Redesigning a 69-residue minibinder against a PilZ domain-containing protein from Oryzomicrobium

The target here is a PilZ domain-containing protein from Oryzomicrobium, and the sequence shown may be one domain of it. Every structure and every binding outcome below was computed; nothing was measured at the bench.

Target sequence: MIEHRMHRRFPVRWPVAIVFDHAAERSTYRGLTWDLSLGGAAILSERNLFVPGTVTLLISVPPLYPDHRQPLIEVRAKMAYTVLSNTHDCFRLGIRFEQFKDNGEQRLLDCLQARYEIIA

Starting binder: MDLDDLSKLSDEELFELEDREFEEYLAARRAARRSGSGSSSFDDAPFERFYRFQIAFHRELRRRAERRQ

The two are predicted to dock like this:
């Protein structure tokens, strides 16, 4: 019997870009994940970036080999919450994934499996 | 560079090291904001150092995962 787990959160520090498509002027914030799962991510930010509506998140997975192309994963997402972290003197943005572009969900799973143990 | 050290660390020690490298990066980013450099670019030295560590860190995690399979 294969045990079906809820999305595990991995404490990865991967580069991301948040593209704010709804603003009158398109803007992008670049940062690092605090954690990441197949269902969402937490991102640290020096500013409160919370906006209603959908944003585009671009996830850049660090390569295992210097010459290899980084997997770029695009997902439409919503900001679910923002909280102030006194420990790091910054905001923690909770982001919930809604729709991966193309096969992005499979590629994210493959990247996590290649770097972390998966308990079947 | 501590690549040899990564292979000798326990799982707990490896993740503690990743936390320290991350905290050092965050501290450097805060210091850059206070100096008024104004750059939020990912081509500065603190990011480059942290990114190279991340590559080595994930390679070590993969090596450990392969040994368990």
């Amino acid at each position: 019997m294969i045990e079906h787990r809820m999305h595990r959160r991995f404490p990865v520090r991967w580069p991301v870009a948040i593209v704010f498509d709804h603003a009158a002027e398109r803007s992008t914030y670049r940062g690092l994940t605090w954690d990441l799962s197949l269902g969402g991510a937490a991102i640290l930010s020096e500013r409160n970036l919370f906006v209603p509506g959908t944003v585009t998140l671009l996830i850049s997975v660090p390569p295992l080999y210097p010459d290899h192309r980084q997997p770029l994963i695009e997902v439409r997402a919503k900001m679910a919450y923002t909280v102030l972290s006194n420990t790091h003197d910054c905001f923690r943005l909770g982001i919930r994934f809604e729709q991966f572009k193309d096969n992005g969900e499979q590629r994210l799973l493959d990247c996590l499996q290649a770097r972390y143990e998966i308990i079947a | 560079m501590d690549l040899d050290d990564l292979s000798k660390l326990s799982d707990e020690e490896l993740f503690e090291l990743e936390d320290r490298e991350f905290e050092e990066y965050l501290a450097a980013r805060r210091a850059a904001r206070r100096s008024g450099s104004g750059s939020s670019s990912f081509d500065d030295a603190p990011f480059e150092r942290f990114y190279r560590f991340q590559i080595a860190f994930h390679r070590e995690l993969r090596r450990r995962a392969e040994r368990r399979q």

The starting binder sat on the target mainly through two long helices and the loop joining them. On helix 2, the binder's Phe22 lay among the target's Arg13, Trp34 and Leu44, Leu26 rested on Leu44 and His88, and Arg29 formed a salt bridge with Glu46. In the loop, Phe42 covered Arg30 and Gly31. On helix 3, Phe47, Phe50, Tyr51 and Ile55 met a patch that included Arg13, Pro15, Leu32, Pro62 and Pro63, while His58 and Leu61 reached Arg115 and Tyr116. Arg59 hydrogen-bonded to the backbone of Leu64, and Arg68 paired with Glu117 near the end of the helix. Substitutions were then tried one after another, each on the current lead.

1. The first variant put lysine in place of Phe22, the helix 2 residue nestled against the target's Arg13, Trp34 and Leu44. Entry type: variant. Change: lysine in place of Phe22. Verdict: predicted to be strongly destabilizing for binding, so the starting design stayed the current lead. The model gave no trustworthy placement for the new complex, so its contacts can't be read. A likely reason is that lysine swaps a large aromatic surface for a positive charge, close to the target's own Arg13.

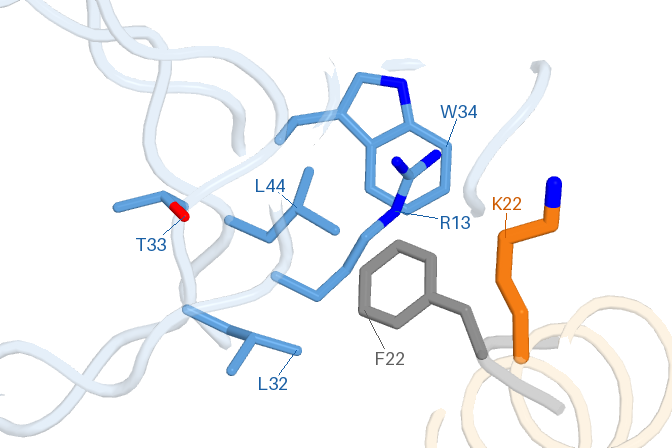
Old side chain in gray, new one in orange and target residues in blue: lysine in place of Phe22, with the target's Arg13, Leu32, Thr33, Trp34 and Leu44. Dashes in these pictures mark polar contacts in a single prediction; a bond that most other predictions lack is treated as absent in the text.

2. Next came asparagine in place of Asp2, in the loop at the binder's start, where the aspartate had no lasting contact with the target. The substitution was worth a look, because it wasn't predicted to move binding to the target appreciably; the lead was unchanged. Asn2 also touched nothing steadily, and the one new contact was far along the chain, where the binder's Arg68 met Ile118. Losing a charge that faced no partner probably cost little.

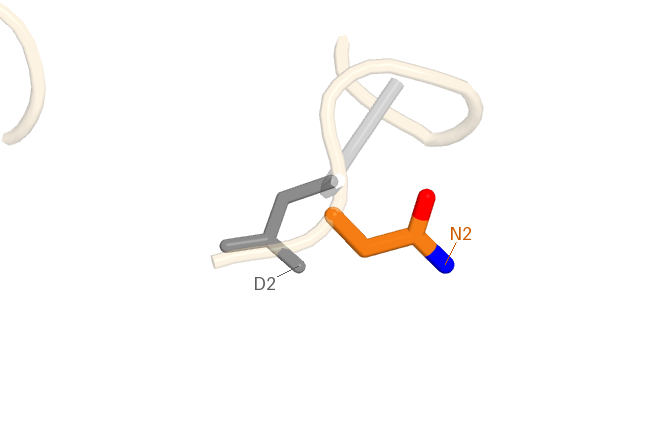
Asparagine in place of Asp2, with no target residue close enough to be drawn.

3. Aspartate in place of Phe42 changed the connecting loop, where the phenylalanine had covered the target's Arg30 and Gly31. Relative to the current lead, this substitution was predicted to make the binder a roughly equivalent one, and it was not carried forward. Asp42 itself held no steady contact, but the binder's neighboring Asp44 picked up a salt bridge with the target's Arg30. That new charge pairing may have made up for the lost aromatic contact.

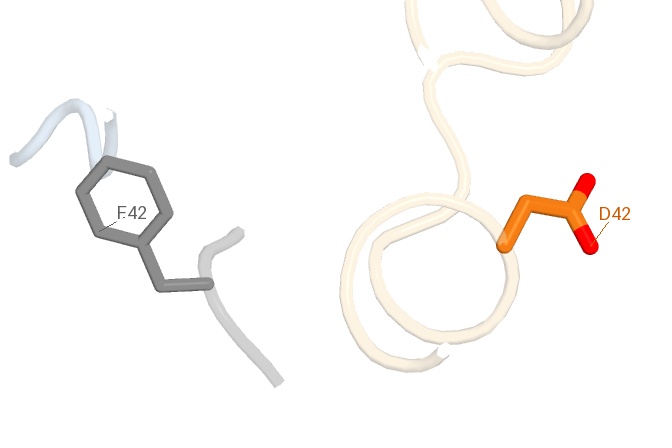
Aspartate in place of Phe42, with the old binder laid onto the new pose and no target residue close enough to be drawn.

4. Glutamate in place of Gln54 fell mid-helix 3, where the glutamine only grazed the target's Arg13, Trp14 and Pro62. The change was predicted to help binding, and the variant became the current lead. Glu54 still made only light contact, now with Pro11 and Arg13. Elsewhere, the binder's Phe42 shifted from Arg30 toward Leu44 and Ser45, and its Arg30 hydrogen-bonded to the backbone of Thr87. A negative charge near the target's Arg13 is the plausible benefit, though the contacts at position 54 itself were slim.

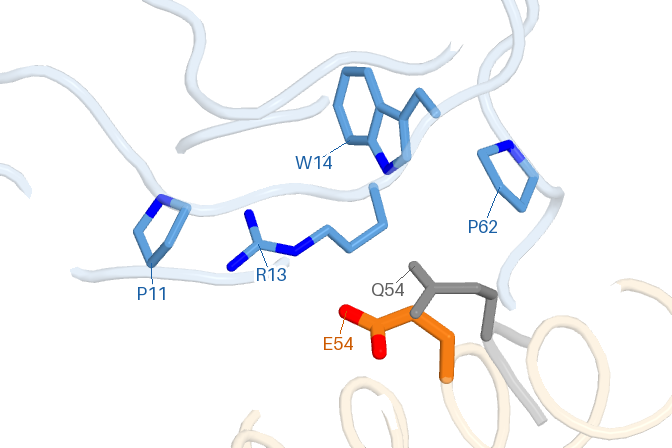
Glutamate in place of Gln54, with the target's Pro11, Arg13, Trp14 and Pro62.

5. Glutamine in place of His58 came next. In the lead, this helix 3 histidine lay against the target's Arg115 and Tyr116 and hydrogen-bonded to Tyr116. The glutamine variant was predicted likely to bind the target less avidly than the current lead, which stayed in place. Gln58 kept a hydrogen bond to Tyr116 but rested on Trp14 and Pro62 instead, and a salt bridge between the binder's Asp43 and the target's Arg30 disappeared. The loss of the aromatic ring probably mattered, since the hydrogen bond survived.

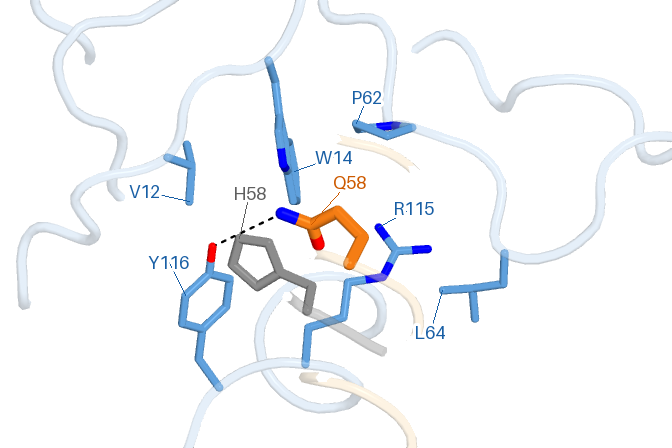
Glutamine in place of His58, with the target's Val12, Trp14, Pro62, Leu64, Arg115 and Tyr116.

6. Arginine in place of Glu18 reversed the charge on helix 2, at a spot where the glutamate only brushed the target's Pro11 and Arg13. So here's the deal with this variant: it was predicted to bind the target far better, and it became the current lead. Arg18 hydrogen-bonded to the backbone of Pro11, despite sitting near the like-charged Arg13. On helix 3, Tyr51 gained a hydrogen bond to Gln70, and Glu54 gained one to the backbone of Arg13. The new bond to Pro11 is a reasonable explanation, but the nearby like charge doesn't fit a simple charge argument.

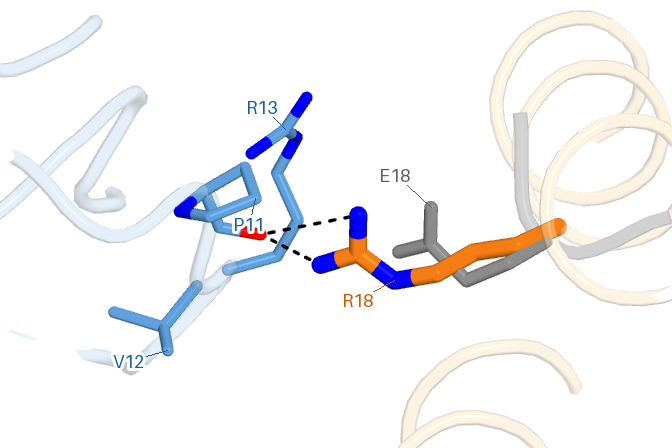
Arginine in place of Glu18, with the target's Pro11, Val12 and Arg13.

7. Glutamine in place of His58 was then tried again, this time alongside Arg18 and Glu54. The histidine was still against the target's Arg115 and Tyr116, with its hydrogen bond to Tyr116. Entry type: variant. Change: glutamine in place of His58. Verdict: predicted to be strongly destabilizing for binding, leaving the lead as it was. Gln58 kept the hydrogen bond and the Arg115 contact but no longer lay against Tyr116, and the binder's Arg68 lost its salt bridge with Glu117. Once more, a missing ring is the simplest explanation.

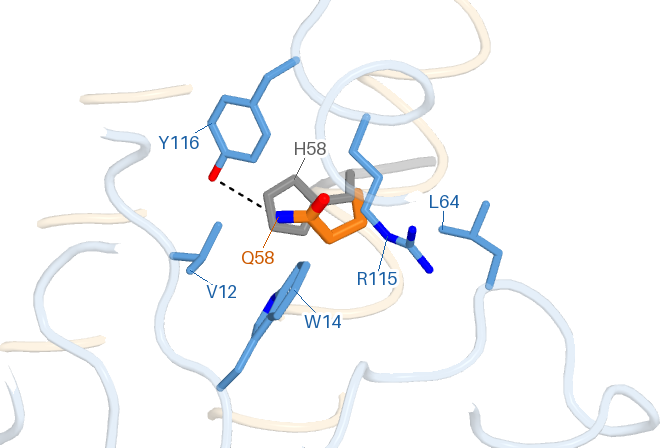
Glutamine in place of His58 on the Arg18 and Glu54 background, with the target's Val12, Trp14, Leu64, Arg115 and Tyr116.

8. The same position then received serine in place of His58, with the histidine making the same contacts to Arg115 and Tyr116 as before. This substitution was worth a look, because it was predicted to impair binding to the target severely; the lead didn't change. Ser58 hydrogen-bonded to Arg115 and touched it, but had no contact with Tyr116. Serine is small as well as non-aromatic, so it probably left much of the histidine's surface unreplaced.

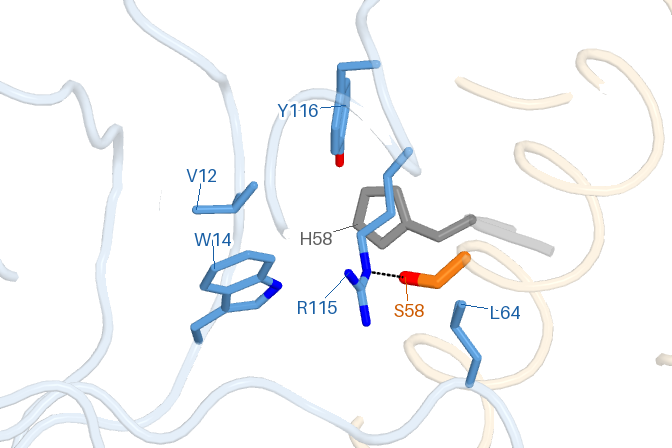
Serine in place of His58, with the target's Val12, Trp14, Leu64, Arg115 and Tyr116.

9. Tyrosine in place of Arg62 altered the later part of helix 3, where the arginine made only light contact with the target's Leu64, Tyr65, Ala114 and Arg115. Relative to the current lead, the substitution was predicted to make the binder a poorer one, and it was set aside. Tyr62 grazed Ala114 alone, and the binder's Ala65 lost its contact with Glu117. The added aromatic ring evidently found little to rest on in the model.

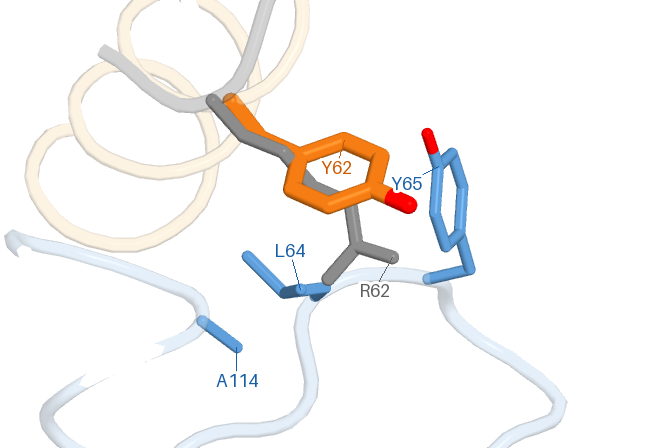
Tyrosine in place of Arg62, with the target's Leu64, Tyr65 and Ala114.

10. Lysine in place of Arg33 was a conservative substitution near the end of helix 2, where the arginine formed salt bridges with the target's Glu46 and Asp89. The change was predicted to be close to neutral for binding, so the lead stayed. Lys33 kept both salt bridges. Preserving the positive charge was probably enough here.

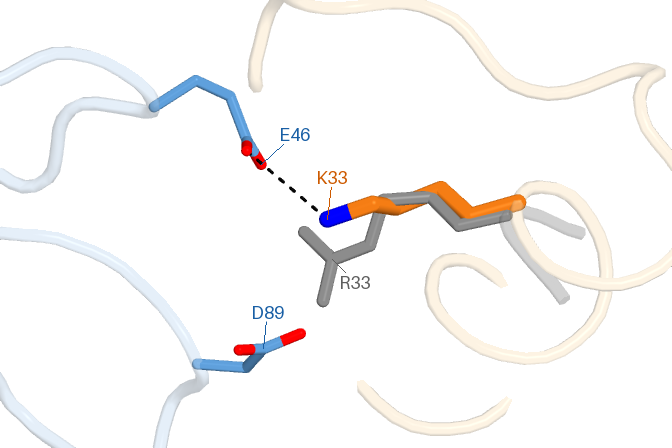
Lysine in place of Arg33, with the target's Glu46 and Asp89.

11. Tryptophan in place of Tyr51 enlarged an aromatic residue on helix 3 that rested on the target's Pro15 and Pro62 and hydrogen-bonded to Gln70. The tryptophan variant was predicted likely to bind the target much less avidly than the current lead, which was kept. Trp51 still covered Pro15 and Pro62 and touched Gln70, but without the hydrogen bond; the binder's His58 also lost its bond to Tyr116. The extra bulk and the missing tyrosine hydroxyl are both possible causes.

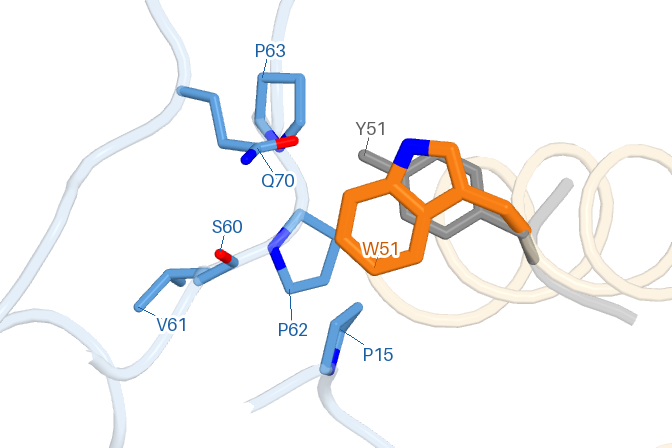
Tryptophan in place of Tyr51, with the target's Pro15, Ser60, Val61, Pro62, Pro63 and Gln70.

12. Phenylalanine in place of Arg59 removed a charged helix 3 side chain that hydrogen-bonded to the backbone of the target's Leu64 and lay along Leu64 and Tyr65. So here's the deal with this variant: it was predicted to bind the target far worse, and the lead held. Phe59 actually touched more residues, namely Pro63, Leu64, Tyr65 and Pro66, while the binder's Phe42 lost contact with Leu44, Ser45 and Cys90. Greasy contact probably didn't repay the lost hydrogen bond.

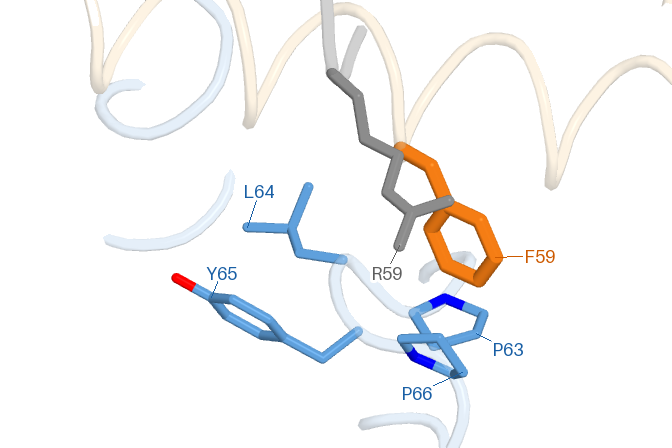
Phenylalanine in place of Arg59, with the target's Pro63, Leu64, Tyr65 and Pro66.

13. Valine in place of Leu61 trimmed a helix 3 side chain that lay against the target's Tyr116. Entry type: variant. Change: valine in place of Leu61. Verdict: predicted to be destabilizing for binding, with the lead unchanged. Val61 made only faint contact with Arg115 and Tyr116, and the binder's His58 traded its hydrogen bond to Tyr116 for one to Trp14. The shorter side chain probably left Tyr116 less well covered.

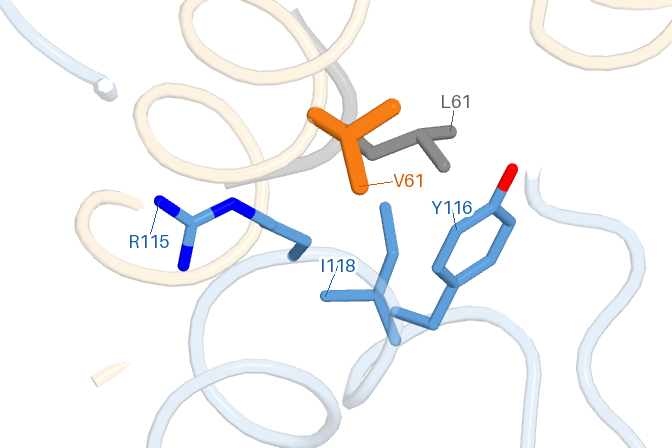
Valine in place of Leu61, with the target's Arg115, Tyr116 and Ile118.

14. Glutamine in place of Arg29 removed a positive charge from helix 2, where the arginine was in contact and salt-bridged with the target's Glu46. This substitution was worth a look, because it was predicted to impair binding to the target severely; it was not adopted. Gln29 had only slight contact with Glu46, and the binder's Phe42 pulled away from Leu32, Leu44 and Ser45. Glutamine is polar but uncharged, so it couldn't replace the salt bridge.

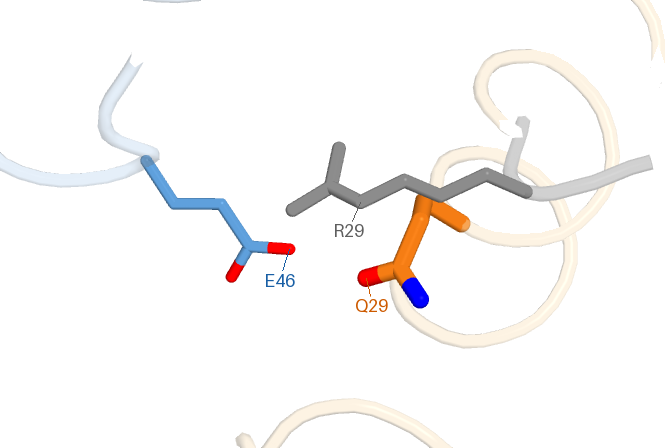
Glutamine in place of Arg29, with the target's Glu46.

15. Lysine in place of Arg18 revisited the helix 2 position where the arginine hydrogen-bonded to the backbone of the target's Pro11, close to Arg13. Relative to the current lead, the substitution was predicted to make the binder a better one, and it became the new lead. Lys18 kept the bond to Pro11 and the nearby like charge, while the binder's Glu54 now also lay against Arg13. Because the local contacts were the same, they don't really explain the gain.

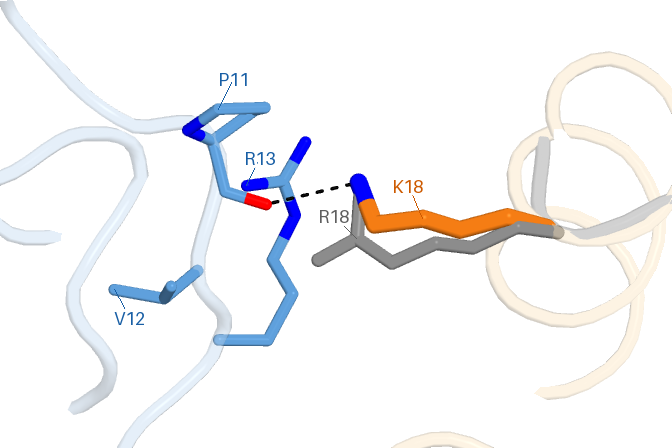
Lysine in place of Arg18, with the target's Pro11, Val12 and Arg13.

16. Tyrosine in place of Arg62 was tested again on the lead with Lys18, where the arginine now hydrogen-bonded to the backbone of the target's Ala114. The change was predicted to hurt binding, so the lead stayed put. Tyr62 had only passing contact with Tyr65 and Ala114, and the binder's Arg68 lost its salt bridge with Glu117. The ring probably couldn't stand in for the arginine's polar contact.

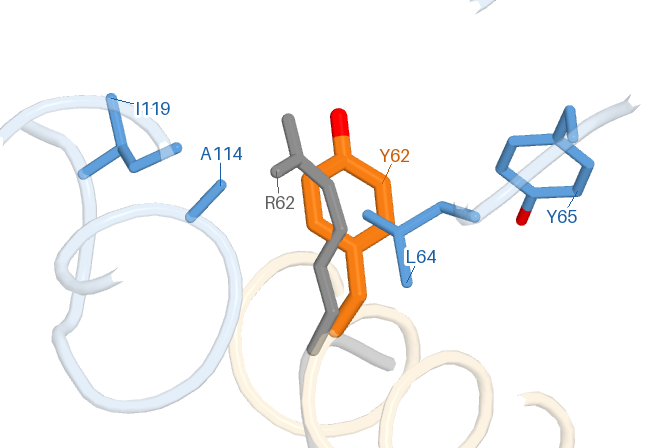
Tyrosine in place of Arg62 on the Lys18 background, with the target's Leu64, Tyr65, Ala114 and Ile119.

17. Asparagine in place of Ala65 added a polar group late in helix 3, where the alanine had rested against the target's Glu117. The asparagine variant was predicted likely to bind the target about as well as the current lead, and it was not carried forward. Asn65 hydrogen-bonded to the backbone of Arg115 in place of the old contact. The gain and the loss may simply have offset each other.

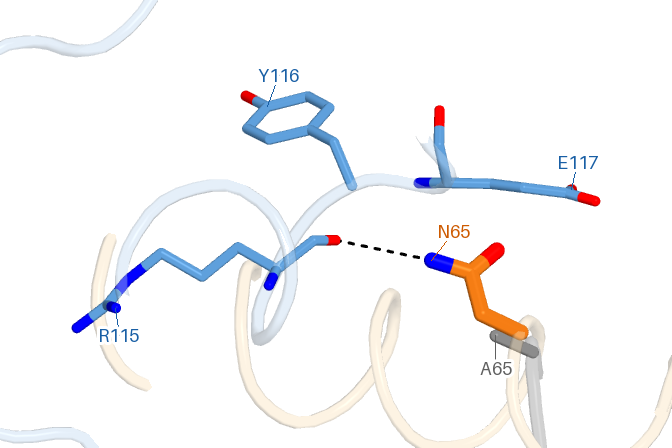
Asparagine in place of Ala65, with the target's Arg115, Tyr116 and Glu117.

18. Lysine in place of Arg33 was repeated on the Lys18 lead, with the arginine again salt-bridged to the target's Glu46 and Asp89. So here's the deal with this variant: it was predicted to bind the target about the same, and the lead didn't move. Lys33 kept the salt bridge with Glu46 but not the one with Asp89. Holding a positive charge near Glu46 was apparently sufficient.

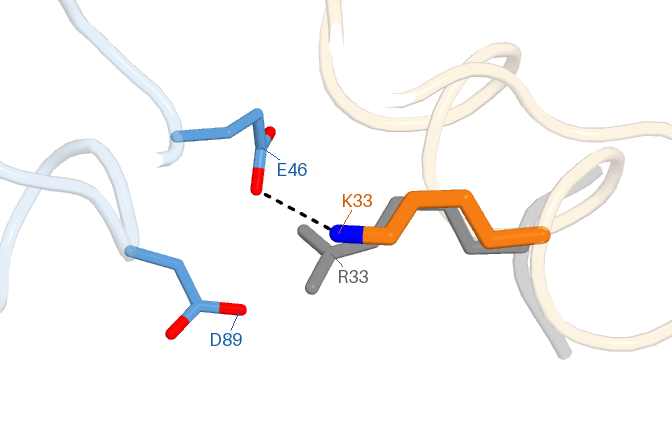
Lysine in place of Arg33 on the Lys18 background, with the target's Glu46 and Asp89.

19. Glutamine in place of His58 was tried once more, now beside Lys18, with the histidine still against the target's Arg115 and Tyr116 and hydrogen-bonded to Tyr116. Entry type: variant. Change: glutamine in place of His58. Verdict: predicted to be strongly destabilizing for binding, and the lead stood. Gln58 contacted and hydrogen-bonded to Arg115 but had no contact with Tyr116, and the binder's Arg62 lost its bond to the backbone of Ala114. Glutamine is polar but has no ring to offer Tyr116.

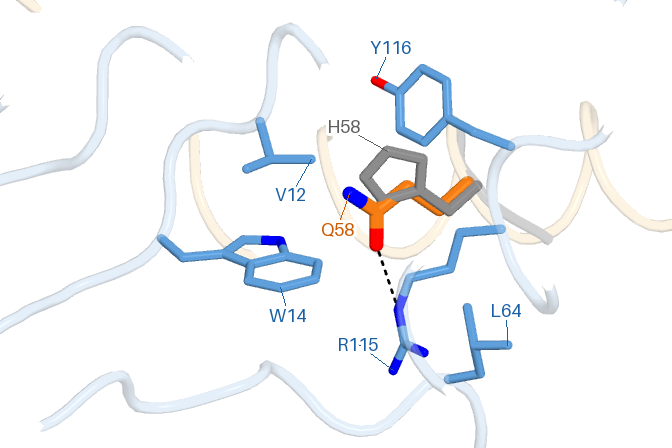
Glutamine in place of His58 on the Lys18 background, with the target's Val12, Trp14, Leu64, Arg115 and Tyr116.

The best design overall was therefore the lead from the fifteenth variant. It differed from the start by lysine in place of Glu18 and glutamate in place of Gln54, and it was predicted to bind far better than the starting design.

Final design: MDLDDLSKLSDEELFELKDREFEEYLAARRAARRSGSGSSSFDDAPFERFYRFEIAFHRELRRRAERRQ

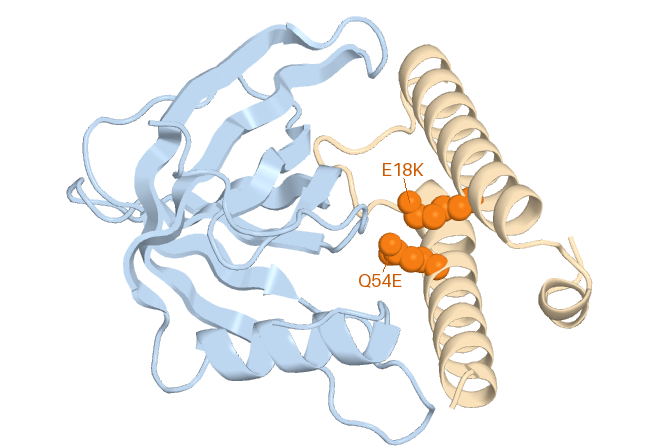
The whole final complex, with the target in pale blue, the binder in pale orange and the side chains that differ from the start as orange spheres.

What did this target want from a binder? On helix 2, the predictions favored a large hydrophobic side chain at position 22, facing the target's Arg13, Trp34 and Leu44, though lysine was the only alternative tried. They favored a positive charge at position 29 to pair with Glu46, and they accepted either arginine or lysine at 33. Position 18 favored a long, basic side chain that could reach the backbone of Pro11, with lysine ahead of arginine for reasons the contacts don't show.

On helix 3, glutamate was preferred over glutamine at 54, near Arg13. Tyrosine was favored over tryptophan at 51, arginine over phenylalanine at 59, leucine over valine at 61, and arginine over tyrosine at 62. Histidine at 58 beat both glutamine and serine, so a ring that can also hydrogen-bond near Tyr116 looks valuable. Phe47, Phe50 and Ile55 also filled the modelled interface, but they were never varied, so their importance is only inferred.

Positions 2 and 65 looked tolerant of the single changes tried. So did 42, but aspartate was tested there only on the starting design, before Phe42 settled against Leu44 and Ser45, so that freedom may not carry over to the final design. The main things to avoid, as the predictions have it, are charge in the pocket around Trp34, loss of the positive charge facing Glu46, and trading a well-placed polar contact on helix 3 for extra aromatic bulk.